# Shaping a minibinder for a DUF3572 protein

The target, a DUF3572 domain-containing protein from Hyphomicrobiales: MSKLNFLGPKPKIAKPSRDSAEMIAVDALSFLAGDAPRLERFLALSGLGLEHLRAAAADPGFLTAVLDHLGSDETLLLAFAGQSGHDPSVIAAARELLSRPAEAP

The starting design, a 75-residue minibinder: PPGLSNPQRAARAMEALTGEERRIYEEYYAKIKAAKEEDLDSLEEEVGERMPPELKELFFALIDLKKRIYKRRRQ

Folding the sequences together gives this model.
């Protein structure tokens, strides 16, 4: 298959800004919370309780952890994409972006 | 290993929600998703008044995250 080259334009995956990537992660947390089994699994794998979520959200790595959770489960990722309207490739780009250190001043 | 884990407590809290509480939850999920920066303070007040205690932490977390993102945009 690698011998076939498309002569047409390749689709460009629009990469989100860092702010947009963080908003996608906030939407993802809300999506998990809409279904008790999904929220329970995220909390279990993260070592968190529901009562700790506000404090955990202050951690700079929290939003990355939310998107990492979706990225580890293709069925969950596609369900979130369907409900939110976000393209799965954009969600993946958001995850990659949030895994990097934030800006330098 | 501890007895009841934190995830078991989250699942029990969700199971305890009445139909009305679930409706309120879904309403605020939509409101927070659409919220602009100017809406966040009033939404925080509404969440404090209307949400079950366990769900307050979730929605306060969502609101805090959005406030932080909007504040960073202003830098």
């Amino acid at each position: 298959m690698s011998k076939l080259n498309f002569l047409g334009p390749k689709p460009k995956i629009a990469k989100p800004s860092r702010d947009s990537a963080e908003m996608i992660a906030v939407d993802a947390l809300s999506f998990l919370a809409g279904d008790a089994p999904r929220l329970e699994r995220f909390l279990a794998l993260s070592g968190l309780g529901l009562e700790h979520l506000r404090a955990a959200a202050a951690d700079p790595g929290f939003l990355t952890a939310v998107l990492d959770h979706l990225g580890s489960d293709e069925t969950l990722l596609l369900a979130f994409a369907g409900q939110s309207g976000h393209d799965p490739s954009v969600i993946a780009a958001a995850r990659e972006l949030l895994s990097r250190p934030a800006e330098a001043p | 290993p501890p007895g009841l884990s934190n995830p078991q407590r989250a699942a029990r809290a969700m199971e305890a929600l009445t139909g009305e509480e679930r409706r309120i939850y879904e309403e605020y999920y939509a409101k927070i998703k659409a919220a602009k920066e100017e809406d966040l303070d009033s939404l925080e007040e509404e969440v404090g008044e209307r949400m079950p205690p366990e769900l307050k932490e979730l929605f306060f977390a969502l609101i805090d995250l959005k406030k932080r993102i909007y504040k960073r945009r202003r830098q």

The site is mostly helical. The target offers nonpolar side chains, including Met23, Val26, Leu29, Leu50 and Leu53, alongside charged ones such as Asp19, Glu22 and Arg54. The binder's helix 4 makes most of the contacts, with help from helices 1 to 3.

All structures and binding effects here are computed, so they are plausible estimates rather than measurements. Each round tests replacements on the working design, the best variant so far.

## Round 1: A10V

Problem: What does A10V do in the binder's helix 1?

Solution: Predicted binding stays about the same, so Ala10 remains. Alanine only grazes the target's Leu43 and Leu50, while valine rests against both and reaches Leu39. The extra nonpolar contact brings no evident benefit.

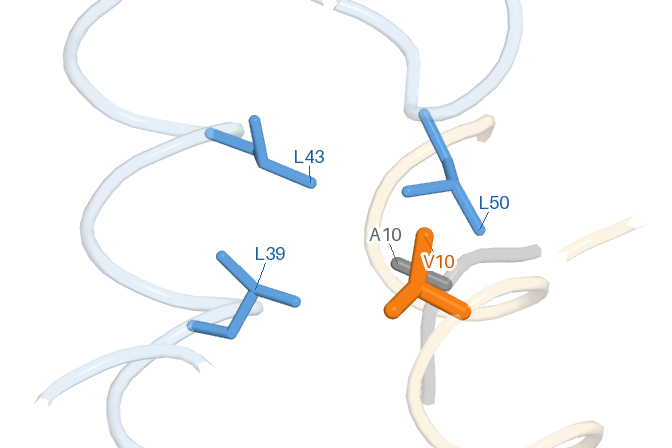
A10V, with the old side chain gray, the new one orange, and target residues Leu39, Leu43 and Leu50 blue. The close-ups each come from a single predicted structure, whose polar contacts are dashed; the text follows the consensus of the predictions, so the two can differ.

## Round 2: N6D

Problem: How does N6D, adding a negative charge to helix 1, fare?

Solution: An equally good binder is expected, and Asn6 stays. Asparagine lies against the target's loop residue Gly49, whereas aspartate finds no lasting partner. That contact appears dispensable.

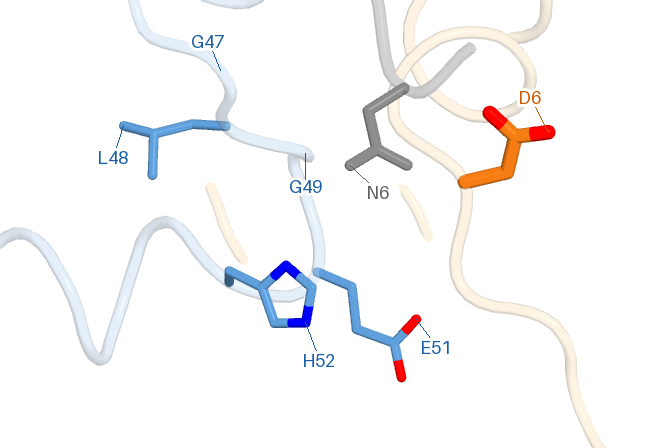
N6D near the target's Leu48, Gly49 and Glu51.

## Round 3: E57D and L62M

Problem: What follows from pairing E57D with L62M in helix 4?

Solution: Expected binding hardly moves, and neither is kept. The shorter acid at 57 still meets the target's Glu51. Methionine preserves leucine's contact with target Leu29 and adds Ser30, so both positions retain their basic chemistry.

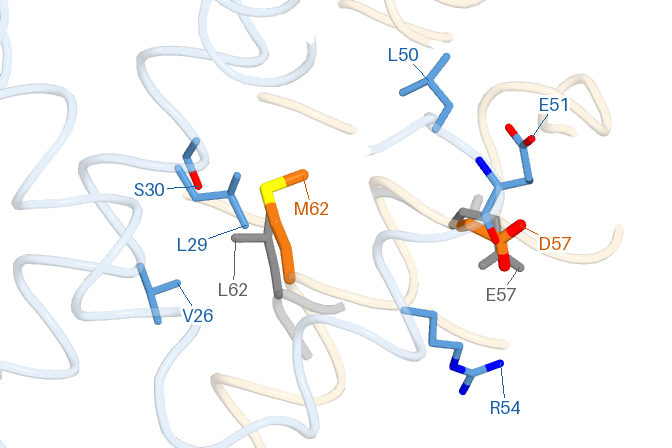
E57D and L62M with the target's Leu29, Ser30 and Glu51.

## Round 4: A61D

Problem: What is the effect of A61D, midway along helix 4?

Solution: The variant is expected to be a far weaker binder and is dropped. Ala61 sits against the target's Leu53, but with aspartate the binder cannot be placed reliably. A larger, charged group probably fits poorly against this leucine, where it would have to shed water.

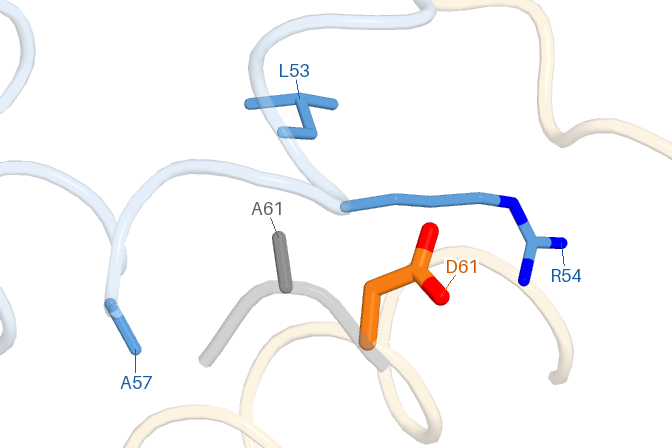
A61D beside the target's Leu53, Arg54 and Ala57.

## Round 5: R72W and R73V

Problem: What happens with R72W and R73V at the end of helix 4?

Solution: A weaker binder is expected, so both arginines stay. The binder's Arg72 forms a salt bridge with target Glu22, and its Arg73 with target Asp19. Tryptophan and valine merely lean on Asp19, which the binder's Ile69 no longer touches. Lost charge pairing may be the cost, though neither replacement is tested alone.

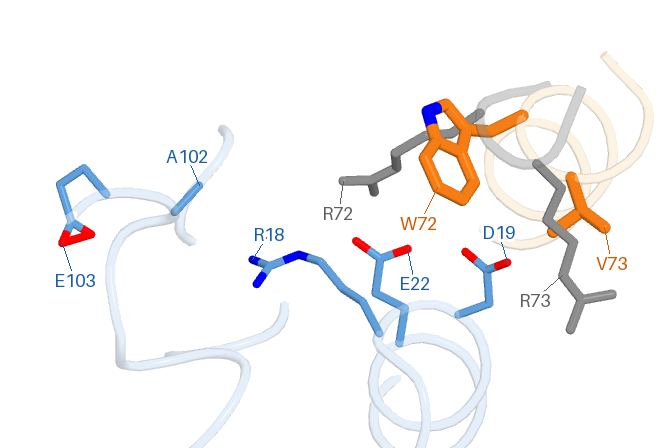
R72W and R73V with the target's Arg18, Asp19 and Glu22.

## Round 6: L55F

Problem: How does the design respond to L55F in helix 4?

Solution: It is expected to be a stronger binder, and Phe55 enters the working design. Leucine has no stable target contact, whereas the larger ring reaches the target's Leu50, plausibly burying more nonpolar surface. Elsewhere, the binder's Glu57 gains contact with target Arg54, while its Tyr25 and Ile69 lose some packing.

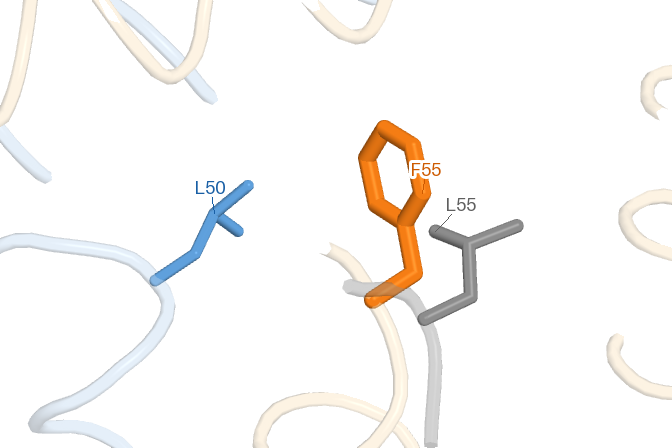
L55F and the target's Leu50.

## Round 7: A61D

Problem: With Phe55 now in helix 4, what does A61D do?

Solution: Again a much weaker binder is expected, and Ala61 is retained. Alanine's contact with the target's Leu53 gives way to a complex too uncertain to interpret. The binder's Phe55 apparently cannot compensate.

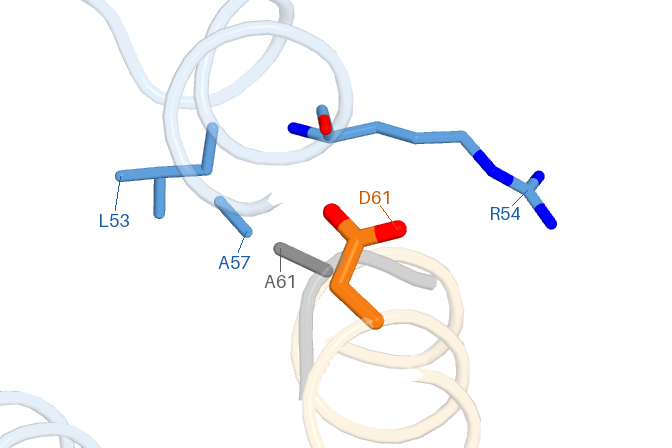
A61D among target residues Leu53, Arg54 and Ala57.

## Round 8: N6P

Problem: What comes of N6P, early in helix 1?

Solution: This variant is expected to be a stronger binder and becomes the working design. Asn6 at this stage touches the target's Gly49 and hydrogen-bonds to its Glu51, while proline only brushes target Leu48 and Gly49. The binder's Ile69 regains target Asp19. These contacts hardly explain the gain; proline's rigid backbone may steady the start of the helix.

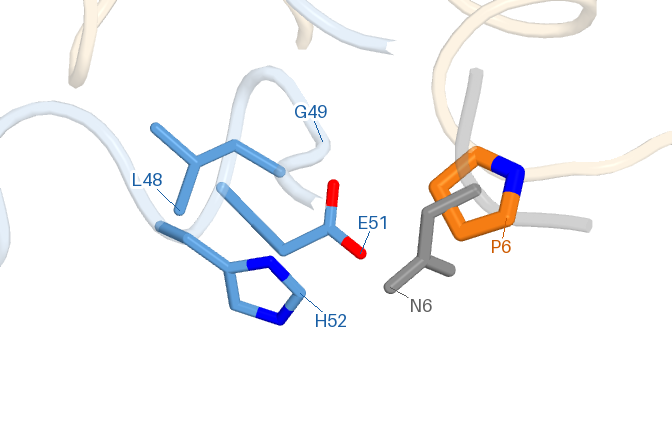
N6P beside the target's Leu48, Gly49 and Glu51.

## Round 9: M14V and E57R

Problem: What if M14V in helix 1 accompanies E57R in helix 4?

Solution: Binding is predicted to be similar, and neither is adopted. Methionine touches the target's Asp35, Ala36 and Leu39, but valine reaches only Ala36. Despite the reversed charge, binder position 57 still lies against target Glu51 and Arg54. The two replacements may be tolerated or may offset each other.

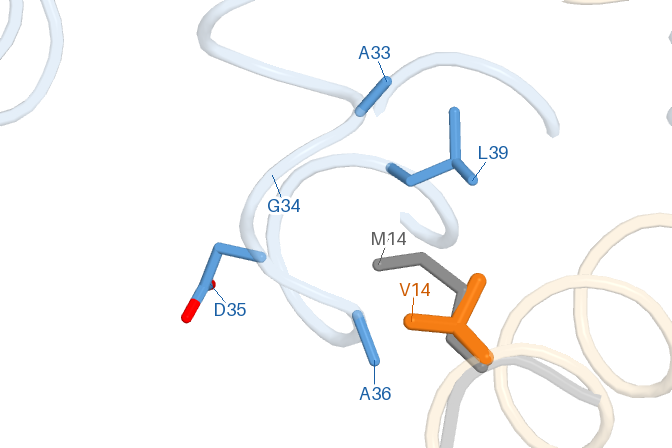
M14V with the target's Asp35, Ala36 and Leu39.

## Round 10: E44D

Problem: How does shortening an acid in helix 3, through E44D, affect the design?

Solution: It is expected to bind about as well, and Glu44 stays. Glutamate forms a salt bridge with the target's Arg54, which aspartate scarcely reaches. This bridge seems to matter little, perhaps because the binder's Asp64 also pairs with that arginine.

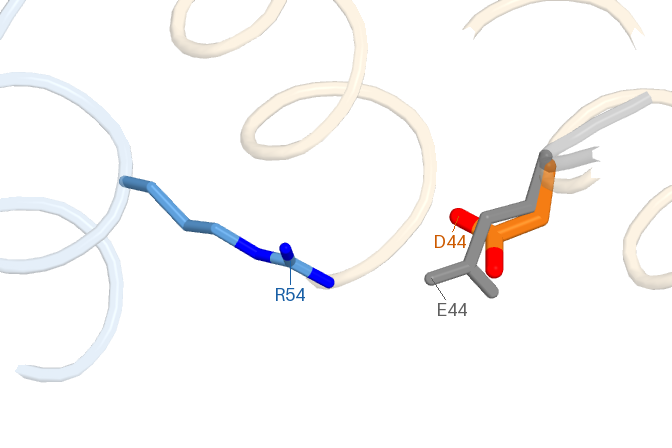
E44D and the target's Arg54.

## Round 11: P7R

Problem: What does P7R bring to helix 1?

Solution: The result is expected to be a weaker binder, so Pro7 remains. Proline nestles against the target's Glu40, Leu43 and Ala44. Arginine loses Leu43 without forming a salt bridge to Glu40, and contacts elsewhere slip too. A compact, rigid ring probably suits this spot better.

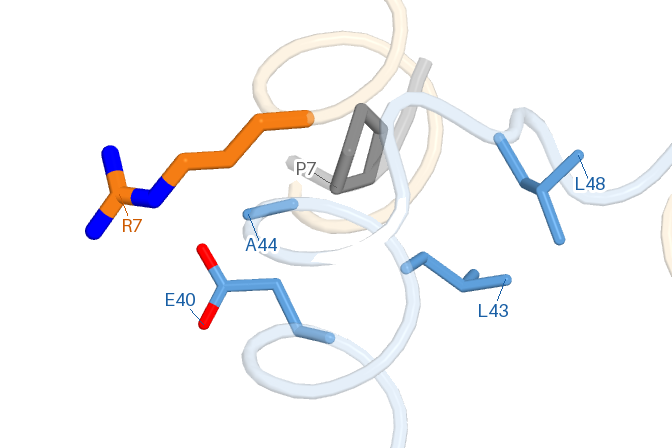
P7R near the target's Glu40, Leu43 and Ala44.

## Round 12: P6T

Problem: How does P6T in helix 1 compare?

Solution: Threonine is expected to make a weaker binder, and Pro6 is kept. Proline's light touch on the target's Leu48 and Gly49 disappears, as does the salt bridge from binder Arg73 to target Asp19. With asparagine and aspartate faring alike earlier, this suggests a benefit from proline's shape.

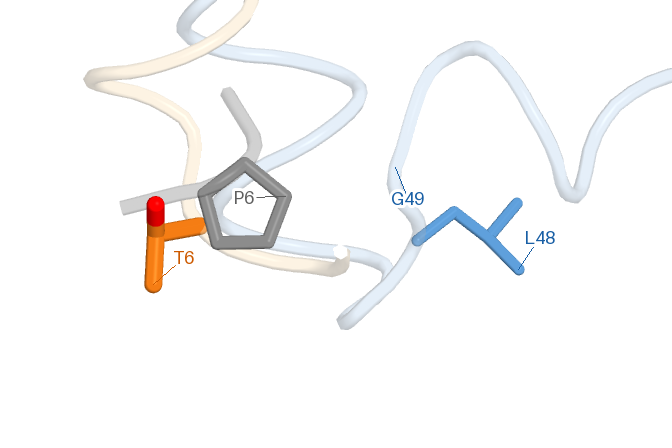
P6T with the target's Leu48 and Gly49.

## Round 13: Y29R and R73M

Problem: What results from Y29R in helix 2 together with R73M in helix 4?

Solution: A far stronger binder is expected, and both join the working design. Tyr29 touches the target's Ser30 and hydrogen-bonds to its Gln83; arginine instead bonds to the backbone of Ser30 and rests on target Ala33. Met73 stays against target Asp19 but gives up the salt bridge. Arginine is a good donor to backbone oxygens, which may help, but the gain belongs to the pair.

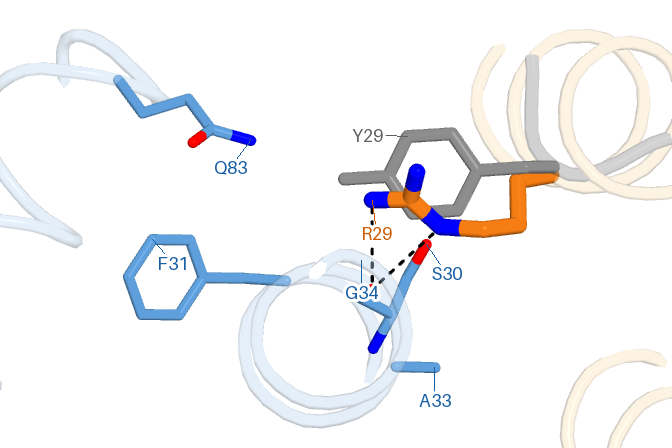
Y29R among the target's Ser30, Ala33 and Gln83.

## Round 14: R72K

Problem: What does R72K change in helix 4?

Solution: Little changes in predicted binding, so Arg72 stays. Arginine now bridges to both Asp19 and Glu22 of the target, while lysine pairs only with Glu22. That pairing may be sufficient.

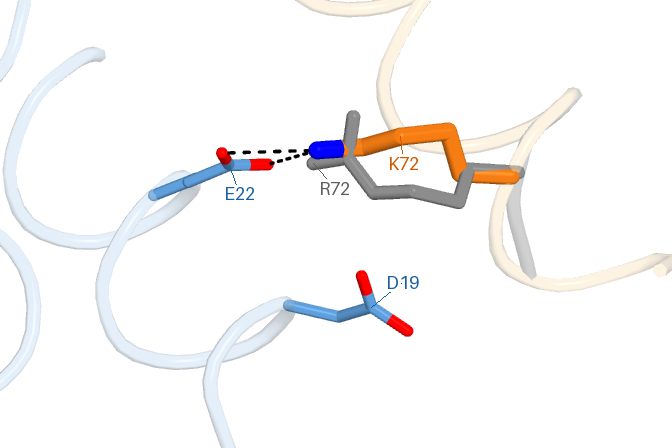
R72K with the target's Asp19 and Glu22.

## Round 15: F60Y and L65R

Problem: How do F60Y and L65R, both in helix 4, fare together?

Solution: The variant is expected to be a comparable binder and is not carried forward. Either ring at 60 lies against the target's Arg54. Leu65 contacts target Val26, Ala57, Phe62 and Leu63; arginine keeps Ala57 and Leu63 and adds a salt bridge to target Glu22. The charge pair may make up for lost nonpolar contact.

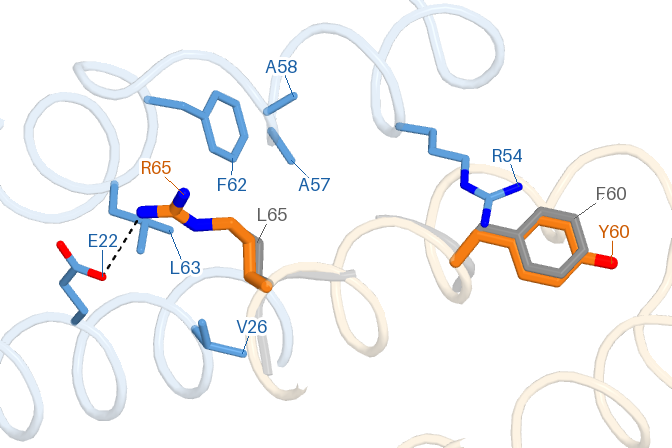
L65R and F60Y with the target's Glu22, Val26, Arg54 and Leu63.

## Round 16: A11F and K33Y

Problem: What about A11F in helix 1 with K33Y in helix 2?

Solution: No real change in binding is expected, and the working design stands. Phenylalanine adds the target's Pro37 to alanine's contacts with Ala36 and Glu40. Tyrosine touches target Asp27 but loses lysine's salt bridge to it. Gain and loss may cancel.

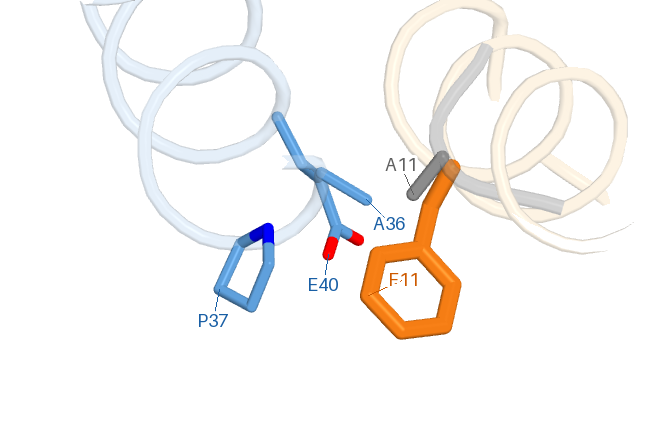
A11F beside the target's Ala36, Pro37 and Glu40.

## The final design and what the target wants

The best design carries N6P, Y29R, L55F and R73M, and is expected to be a far stronger binder than the start, with a confidently modelled interface.

Its sequence: PPGLSPPQRAARAMEALTGEERRIYEEYRAKIKAAKEEDLDSLEEEVGERMPPEFKELFFALIDLKKRIYKRMRQ

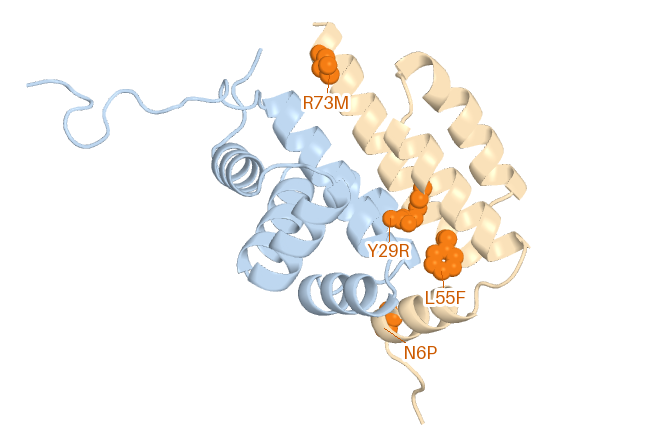
The final complex, with the target pale blue, the binder pale orange and side chains that differ from the start as orange spheres.

The predictions favor a nonpolar face on the binder's helix 4: an aromatic Phe55 against target Leu50, a small Ala61 against target Leu53, and Leu58, Leu62, Leu65 and Ile69 continuing the strip. In helix 1, they favor proline at both 6 and 7.

Around this core, the binder's Asp64 pairs with target Arg54, and a positive side chain at 72, arginine or lysine, pairs with target Glu22. The binder's Arg29, bonded to the target backbone, is favored in combination with Met73.

The predictions argue most strongly against aspartate at binder position 61, and also against Arg7, Thr6 and the Trp72 and Val73 pair. Extra contact alone, as with Val10, need not improve predicted binding.